# Designing a nanobody against the ribonuclease P protein

Our target was the ribonuclease P protein component from Actinomycetota.

Target sequence: MIGRLGTRGDFDALRRHGQRARSGPLQLQFLASVSTPRSTRVGYAIGRSVGNAVIRNRTRRRLRSIMTDLSSSESLLPCGDYLIRVQPAASQATFTELKDWTQTMLSDLKARS

Starting nanobody, numbered sequentially along the chain: QVQLVESGGGLVQPGGSLRLSCVASGFTFSRSSDNWFRQAPGKEREFVAGVGAFGRNTYYADSVKGRFTVSRDDAKNTVYLQMNSLKPEDTGVYYCKRLEPKTGRQLWGQGTQVTVSS

Computed backbone of the complex, before any changes:
Amino acid sequence: MIGRLGTRGDFDALRRHGQRARSGPLQLQFLASVSTPRSTRVGYAIGRSVGNAVIRNRTRRRLRSIMTDLSSSESLLPCGDYLIRVQPAASQATFTELKDWTQTMLSDLKARS
Amino acid sequence: QVQLVESGGGLVQPGGSLRLSCVASGFTFSRSSDNWFRQAPGKEREFVAGVGAFGRNTYYADSVKGRFTVSRDDAKNTVYLQMNSLKPEDTGVYYCKRLEPKTGRQLWGQGTQVTVSS
């Protein structure tokens, strides 16, 4: 199951050591889990420039649904910490677009590892 | 300059079928998703169906699931919407939407009218 990113240290580790990818209005930082038991945790950075609270919450829910769907396939969502940063254009995207961008970023990370 | 042109709309009786096409001119958009929207008079534009890059995912609004099928032919720069078992509530202007590959800018067609009436 997908957990939430926890501490300020987890965010700092992602910033300093995480792999990065971008697609459309989305950015992704990823740091693989090497500890046992392996876990997957996801954070969503959706600033006020994206929209009001209703818009930001809707965007977060849609991205969470996408990540949950992908988590059923280890080949698509390796265990580890993920931070998804969102630019304003994401609020106007269809679910199809958000999922395509997310899958593209994950594929780009896999190609580099 | 890239343009999107919808075609295939028309007048049809309830239960009938139509096939909409959206042709992109200019550049090939194989690496982005294609989406269909519709707008009934006095209502906001609403999502109908979408297909992901390379055809990898399809999505439908609940109101059209089982009746509509979205597909794409990348060789022809065309996305299709097959609409079966049409109902009067499907009436509206149908638009296609794509993303420009390099800029991410949203491109919209001018729309094609679909009217379902007895």
């Amino acid at each position: 199951m997908i957990g939430r990113l926890g501490t300020r240290g987890d965010f700092d580790a992602l910033r300093r050591h995480g792999q990065r990818a971008r697609s459309g209005p989305l950015q992704l930082q990823f740091l693989a889990s090497v500890s046992t038991p392996r876990s997957t945790r996801v954070g969503y950075a959706i600033g006020r420039s994206v929209g009001n609270a209703v818009i930001r919450n809707r965007t977060r829910r849609r991205l969470r649904s996408i990540m949950t769907d992908l988590s059923s396939s280890e080949s698509l969502l390796p265990c580890g910490d993920y931070l998804i940063r969102v630019q304003p254009a994401a609020s106007q995207a269809t679910f199809t677009e958000l999922k395509d961008w997310t899958q593209t970023m994950l594929s780009d990370l896999k190609a580099r590892s | 300059q890239v343009q999107l042109v919808e075609s295939g709309g028309g007048l049809v009786q309830p239960g009938g079928s139509l096939r909409l096409s959206c042709v992109a001119s200019g550049f090939t958009f194989s690496r982005s998703s294609d989406n269909w929207f519709r707008q009934a008079p006095g209502k906001e534009r609403e999502f109908v169906a979408g297909v992901g890059a390379f055809g990898r995912n399809t999505y439908y609004a609940d109101s059209v699931k089982g009746r509509f099928t979205v597909s794409r032919d990348d060789a022809k720069n065309t996305v299709y919407l097959q609409m079966n078992s049409l109902k009067p509530e499907d009436t509206g202007v149908y638009y296609c939407k794509r993303l420009e590959p390099k800029t991410g800018r949203q491109l919209w067609g001018q729309g094609t009218q679909v009217t379902v009436s007895s």

Every structure and binding outcome here came from prediction, and none was measured.

## 1. N35D and G52A

We began with N35D in CDR1 and G52A in CDR2, and computed binding went down. Neither the starting nanobody nor this variant could be placed reliably on the target, so there were no contacts to explain why.

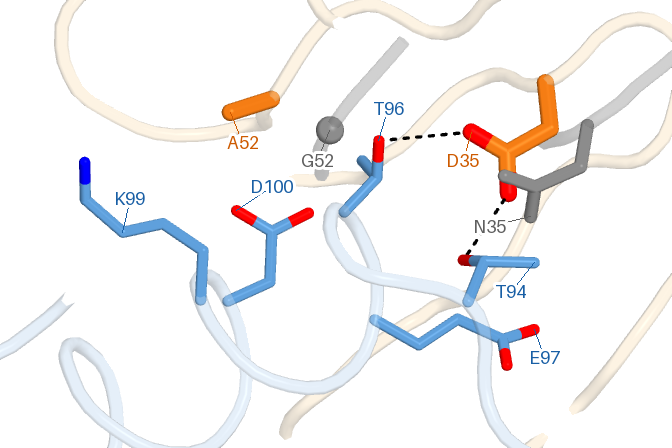
N35D and G52A with target Thr94, Thr96, Glu97, Lys99 and Asp100; close-ups show old side chains in gray, new ones in orange and target residues in blue. The close-ups each come from a single predicted structure, whose polar contacts are dashed; the discussion ignores those that don't recur across predictions.

## 2. G52L

Next came G52L alone, and the modelled interface deteriorated. Leucine added bulk where CDR2 had no side chain, but the position of the nanobody remained uncertain.

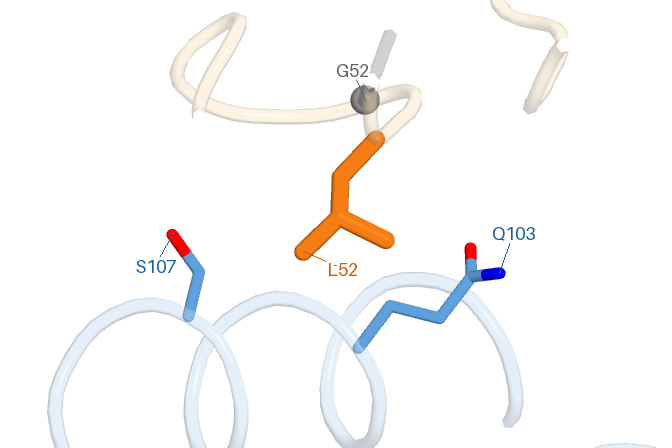
G52L with target Gln103 and Ser107.

## 3. G52F and L99P

Pairing G52F in CDR2 with L99P in CDR3 sent computed binding down. Again we had no trustworthy complex, and the two effects could not be separated.

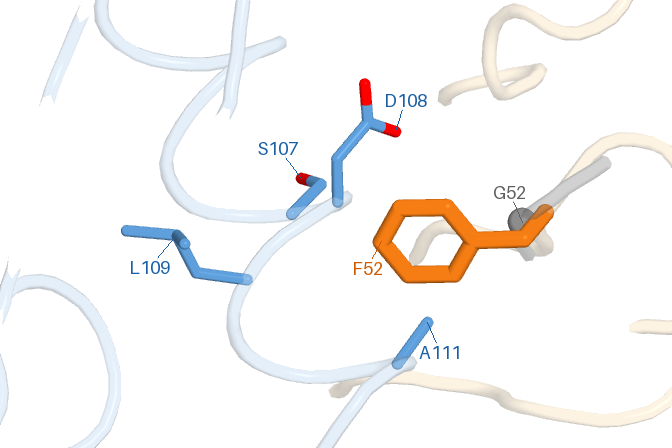
G52F with target Ser107, Asp108, Leu109 and Ala111.

## 4. S33R, R56D and N57Y

With S33R in CDR1 and R56D and N57Y in CDR2, the modelled interface deteriorated. Rearranging these charges brought no dependable docking, and the starting sequence remained the current lead.

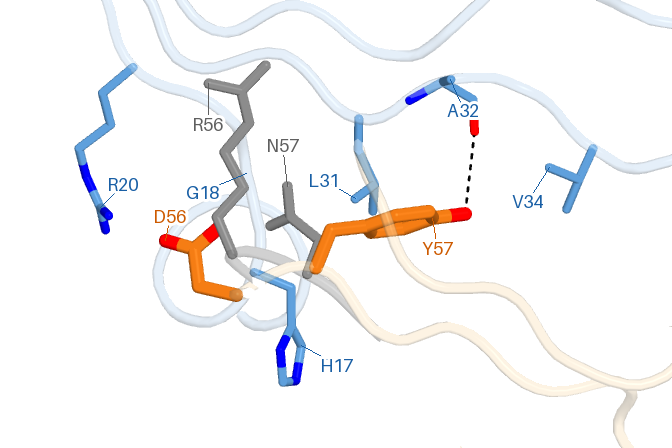
N57Y and R56D with target His17, Gly18, Arg20, Leu31, Ala32 and Val34.

## 5. F54Y and K102R

When F54Y in CDR2 was combined with K102R in CDR3, computed binding went up sharply. Now we had a credible complex. The nanobody's Tyr54 lay against Asp100 and Gln103 on a target helix and hydrogen-bonded to Thr104. Its Arg102 also touched that threonine and formed a salt bridge with target Asp108.

Tyrosine's added hydroxyl and arginine's longer reach both plausibly suited this polar surface, though neither could take sole credit. This variant became the current lead.

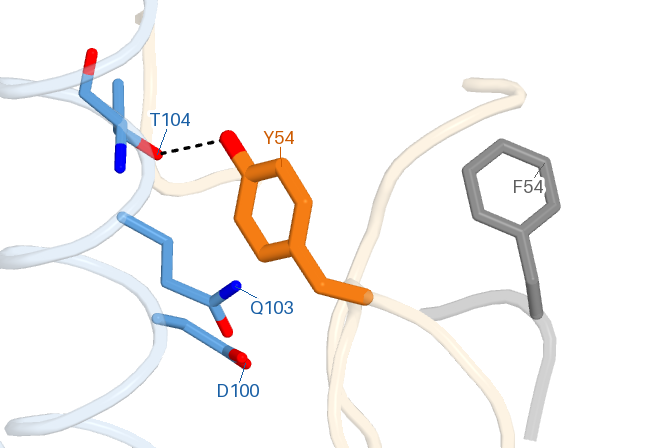
F54Y with target Asp100, Gln103 and Thr104.

## 6. Y54H, R56H and N57S

Three CDR2 replacements followed, Y54H, R56H and N57S, and the modelled interface improved. His54, another polar ring, kept tyrosine's contacts. Nanobody position 56 had no consistent partner before or after, while position 57 gave up a glancing touch on target Lys99.

The gains appeared elsewhere: the nanobody's Asn35 settled against target Thr96, and its Tyr59 against Lys99. Perhaps smaller side chains let the loop seat better. All three replacements were carried forward.

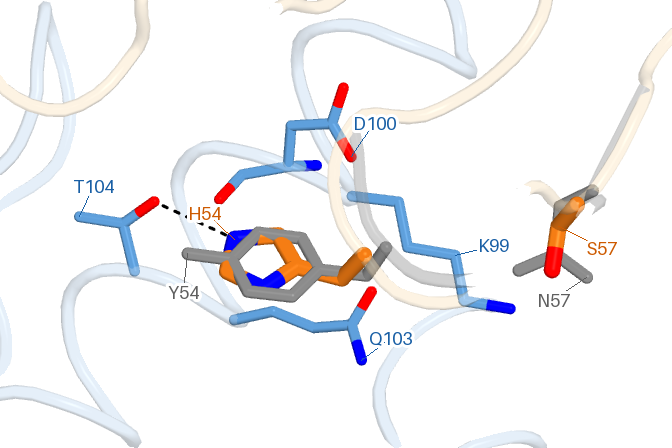
Y54H and N57S with target Lys99, Asp100, Gln103 and Thr104.

## 7. G50S

G50S, in CDR2, drove computed binding steeply down. Gly50 had just grazed target Thr96, and with serine the complex was no longer reliably predicted. There may have been no room for even a small side chain.

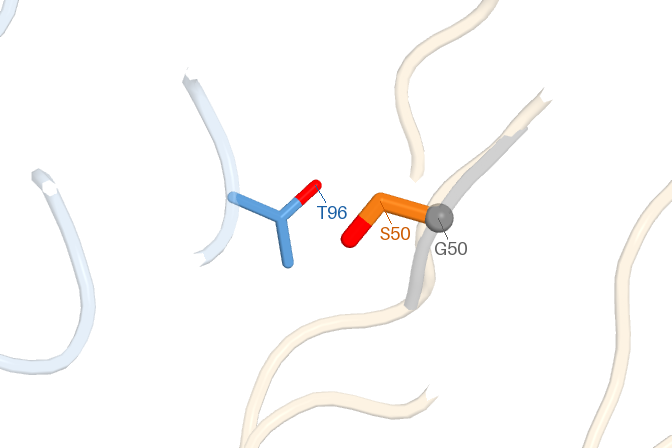
G50S with target Thr96.

## 8. S33P, V51I and L99P

The modelled interface deteriorated badly with S33P, V51I and L99P, one in each CDR. In the current lead, Ser33 hydrogen-bonded to target Asp100, Val51 brushed Thr96, and Leu99 rested against Glu97 and Trp101. The variant had no convincing placement. Proline lacks a hydroxyl and restricts the backbone, so either proline could have been responsible, and isoleucine was not ruled out.

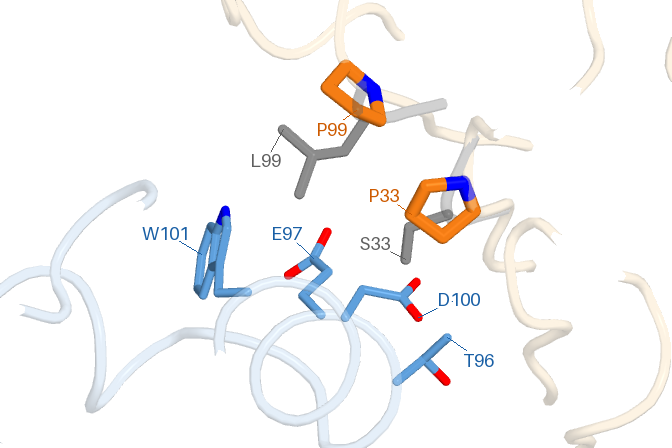
S33P and L99P with target Thr96, Glu97, Asp100 and Trp101.

## 9. H54Y

H54Y returned tyrosine to CDR2, and computed binding went up. Both rings contacted target Asp100 and Gln103 and hydrogen-bonded to Thr104, but tyrosine also leaned against that threonine. The larger ring probably covered the helix better.

This became the current lead. It also suggested that the gain in variant 6 had come from R56H, N57S or both.

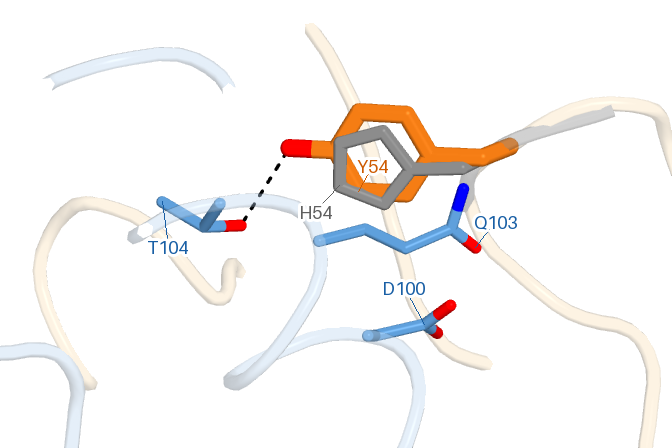
H54Y with target Asp100, Gln103 and Thr104.

## 10. L99R and P101Y

In CDR3, L99R and P101Y together made the modelled interface deteriorate severely. Leu99 had lain against target Glu97 and Trp101, while Pro101 touched Asp100 and made a backbone hydrogen bond to Ser23. Afterwards, no reliable arrangement emerged. Arginine may have spoiled a nonpolar contact, or tyrosine may have been too bulky.

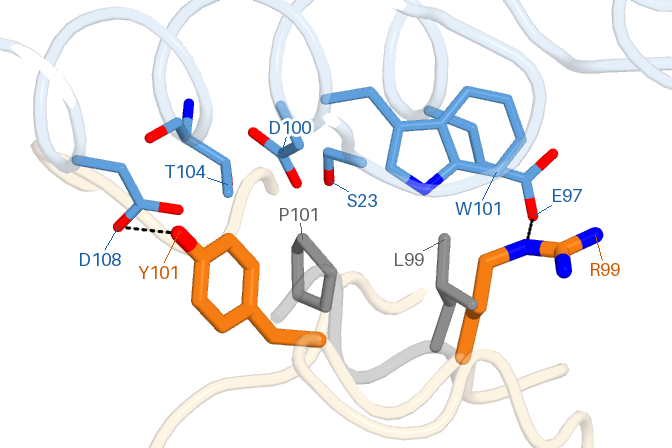
P101Y and L99R with target Ser23, Glu97, Asp100, Trp101, Thr104 and Asp108.

## 11. N35T

Computed binding went down a long way with N35T in CDR1. Asn35 had touched and hydrogen-bonded to both Thr94, in a target loop, and Thr96, in the adjoining helix. Threonine held no lasting contact, and the nanobody's Ser33 also stopped packing against target Asp100. Being polar was apparently not enough: the site seemed to need the reach of asparagine's amide.

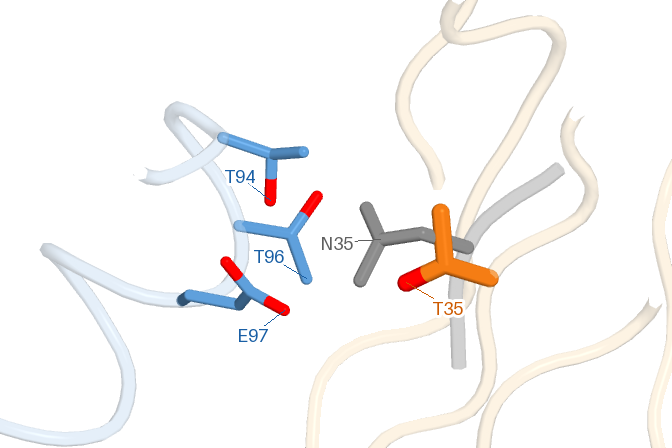
N35T with target Thr94, Thr96 and Glu97.

## 12. Q106S

After Q106S in CDR3, the modelled interface deteriorated greatly. Neither glutamine nor serine made consistent contact with the target, yet the nanobody's Tyr59 lost its packing against target Lys99. The local contacts did not explain this, although an indirect effect on loop shape was possible.

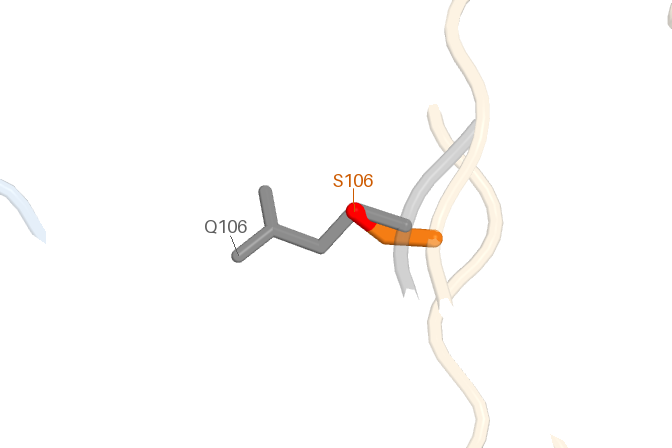
Q106S, with no target residue near enough to draw.

## 13. P101L

With P101L in CDR3, computed binding went up. Leucine kept proline's contact with target Asp100 but lost the backbone hydrogen bond to Ser23. The nanobody's Ala53 also stopped packing against Asp100, and its Arg102 lost the salt bridge to Asp108.

Why would that help? The contacts did not tell us, though leucine may have let the loop relax while still fitting the space. This variant became the current lead.

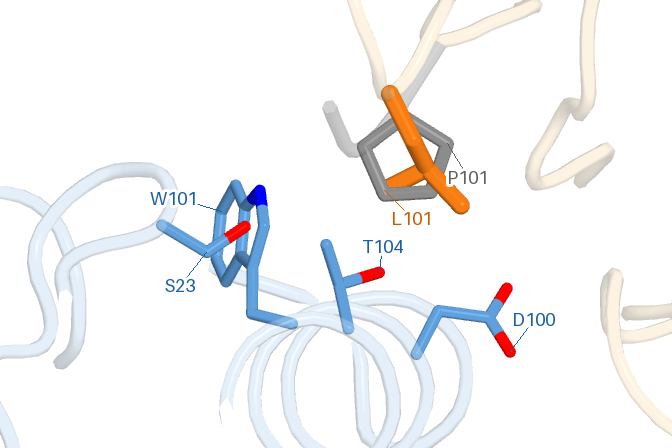
P101L with target Ser23, Asp100, Trp101 and Thr104.

## 14. S33A, G50H and L101V

Combining S33A, G50H and L101V, across the three CDRs, brought computed binding far down. The nanobody docked differently. Ser33 had contacted target Glu97 and hydrogen-bonded to Asp100, whereas alanine only skimmed Thr104. Position 50 traded target Thr96 for a hydrogen bond to Ser23, and position 101 moved from Asp100 to Ser107. Losing the hydroxyl or crowding the glycine site could have displaced the nanobody, but no replacement was isolated.

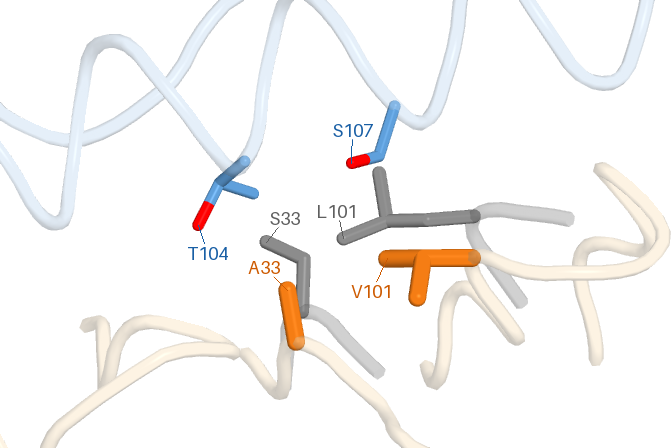
L101V and S33A with target Thr104 and Ser107.

## 15. L101F

The modelled interface deteriorated drastically with L101F in CDR3. Leucine had fitted against target Asp100, but phenylalanine left the docking unresolved. A rigid aromatic ring was probably too large here, which would also fit the tyrosine in variant 10.

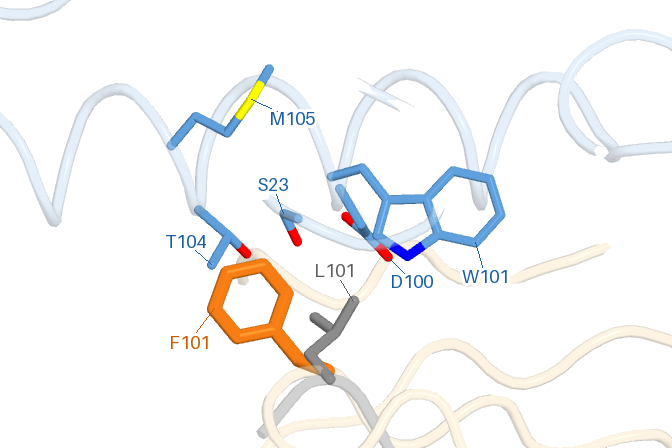
L101F with target Ser23, Asp100, Trp101, Thr104 and Met105.

## 16. Y54L

Y54L, in CDR2, took computed binding down sharply. Leucine still touched target Gln103 but lost both the Asp100 contact and the hydrogen bond to Thr104. Tyrosine and histidine had each supplied these, suggesting that the site preferred a polar ring.

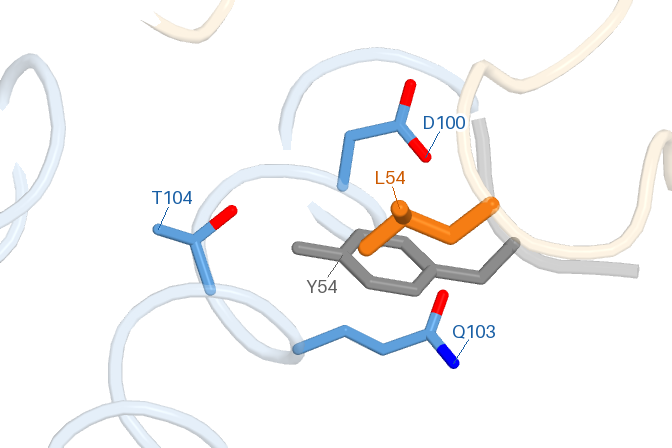
Y54L with target Asp100, Gln103 and Thr104.

## What the predictions favored

The best design was variant 13, carrying F54Y, R56H, N57S, P101L and K102R. Its interface was confidently modelled, and its computed binding was far above that of the start.

Final sequence: QVQLVESGGGLVQPGGSLRLSCVASGFTFSRSSDNWFRQAPGKEREFVAGVGAYGHSTYYADSVKGRFTVSRDDAKNTVYLQMNSLKPEDTGVYYCKRLELRTGRQLWGQGTQVTVSS

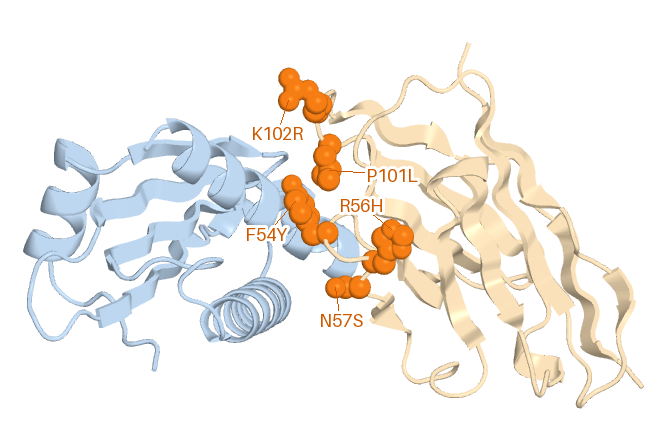
The final complex, with the target in pale blue, the nanobody in pale orange and side chains that differ from the start as orange spheres.

So what did this target want? The predictions favored a binder covering target Thr94 and the following helix through Thr104. Three nanobody positions supplied side chains suited to hydrogen bonding: a small hydroxyl at 33 for Asp100, an amide at 35 for Thr94 and Thr96, and a polar ring at 54, preferably tyrosine, for Thr104.

Around them, the nanobody's Leu99 met target Glu97 and Trp101, and its Leu101 met Asp100. Several residues that were never varied completed the interface. Nanobody Tyr59 covered target Phe95, Thr96 and Lys99, framework Phe37 and Phe47 flanked Thr94, Lys97 paired with Glu97, and the Ala53 backbone hydrogen-bonded to Asp100.

Within the nanobody, the predictions argued against a side chain at Gly50, threonine at 35, leucine at 54, an aromatic ring at 101 and serine in place of Gln106. Less firmly, they favored leaving Ser33, Gly52 and Leu99 alone.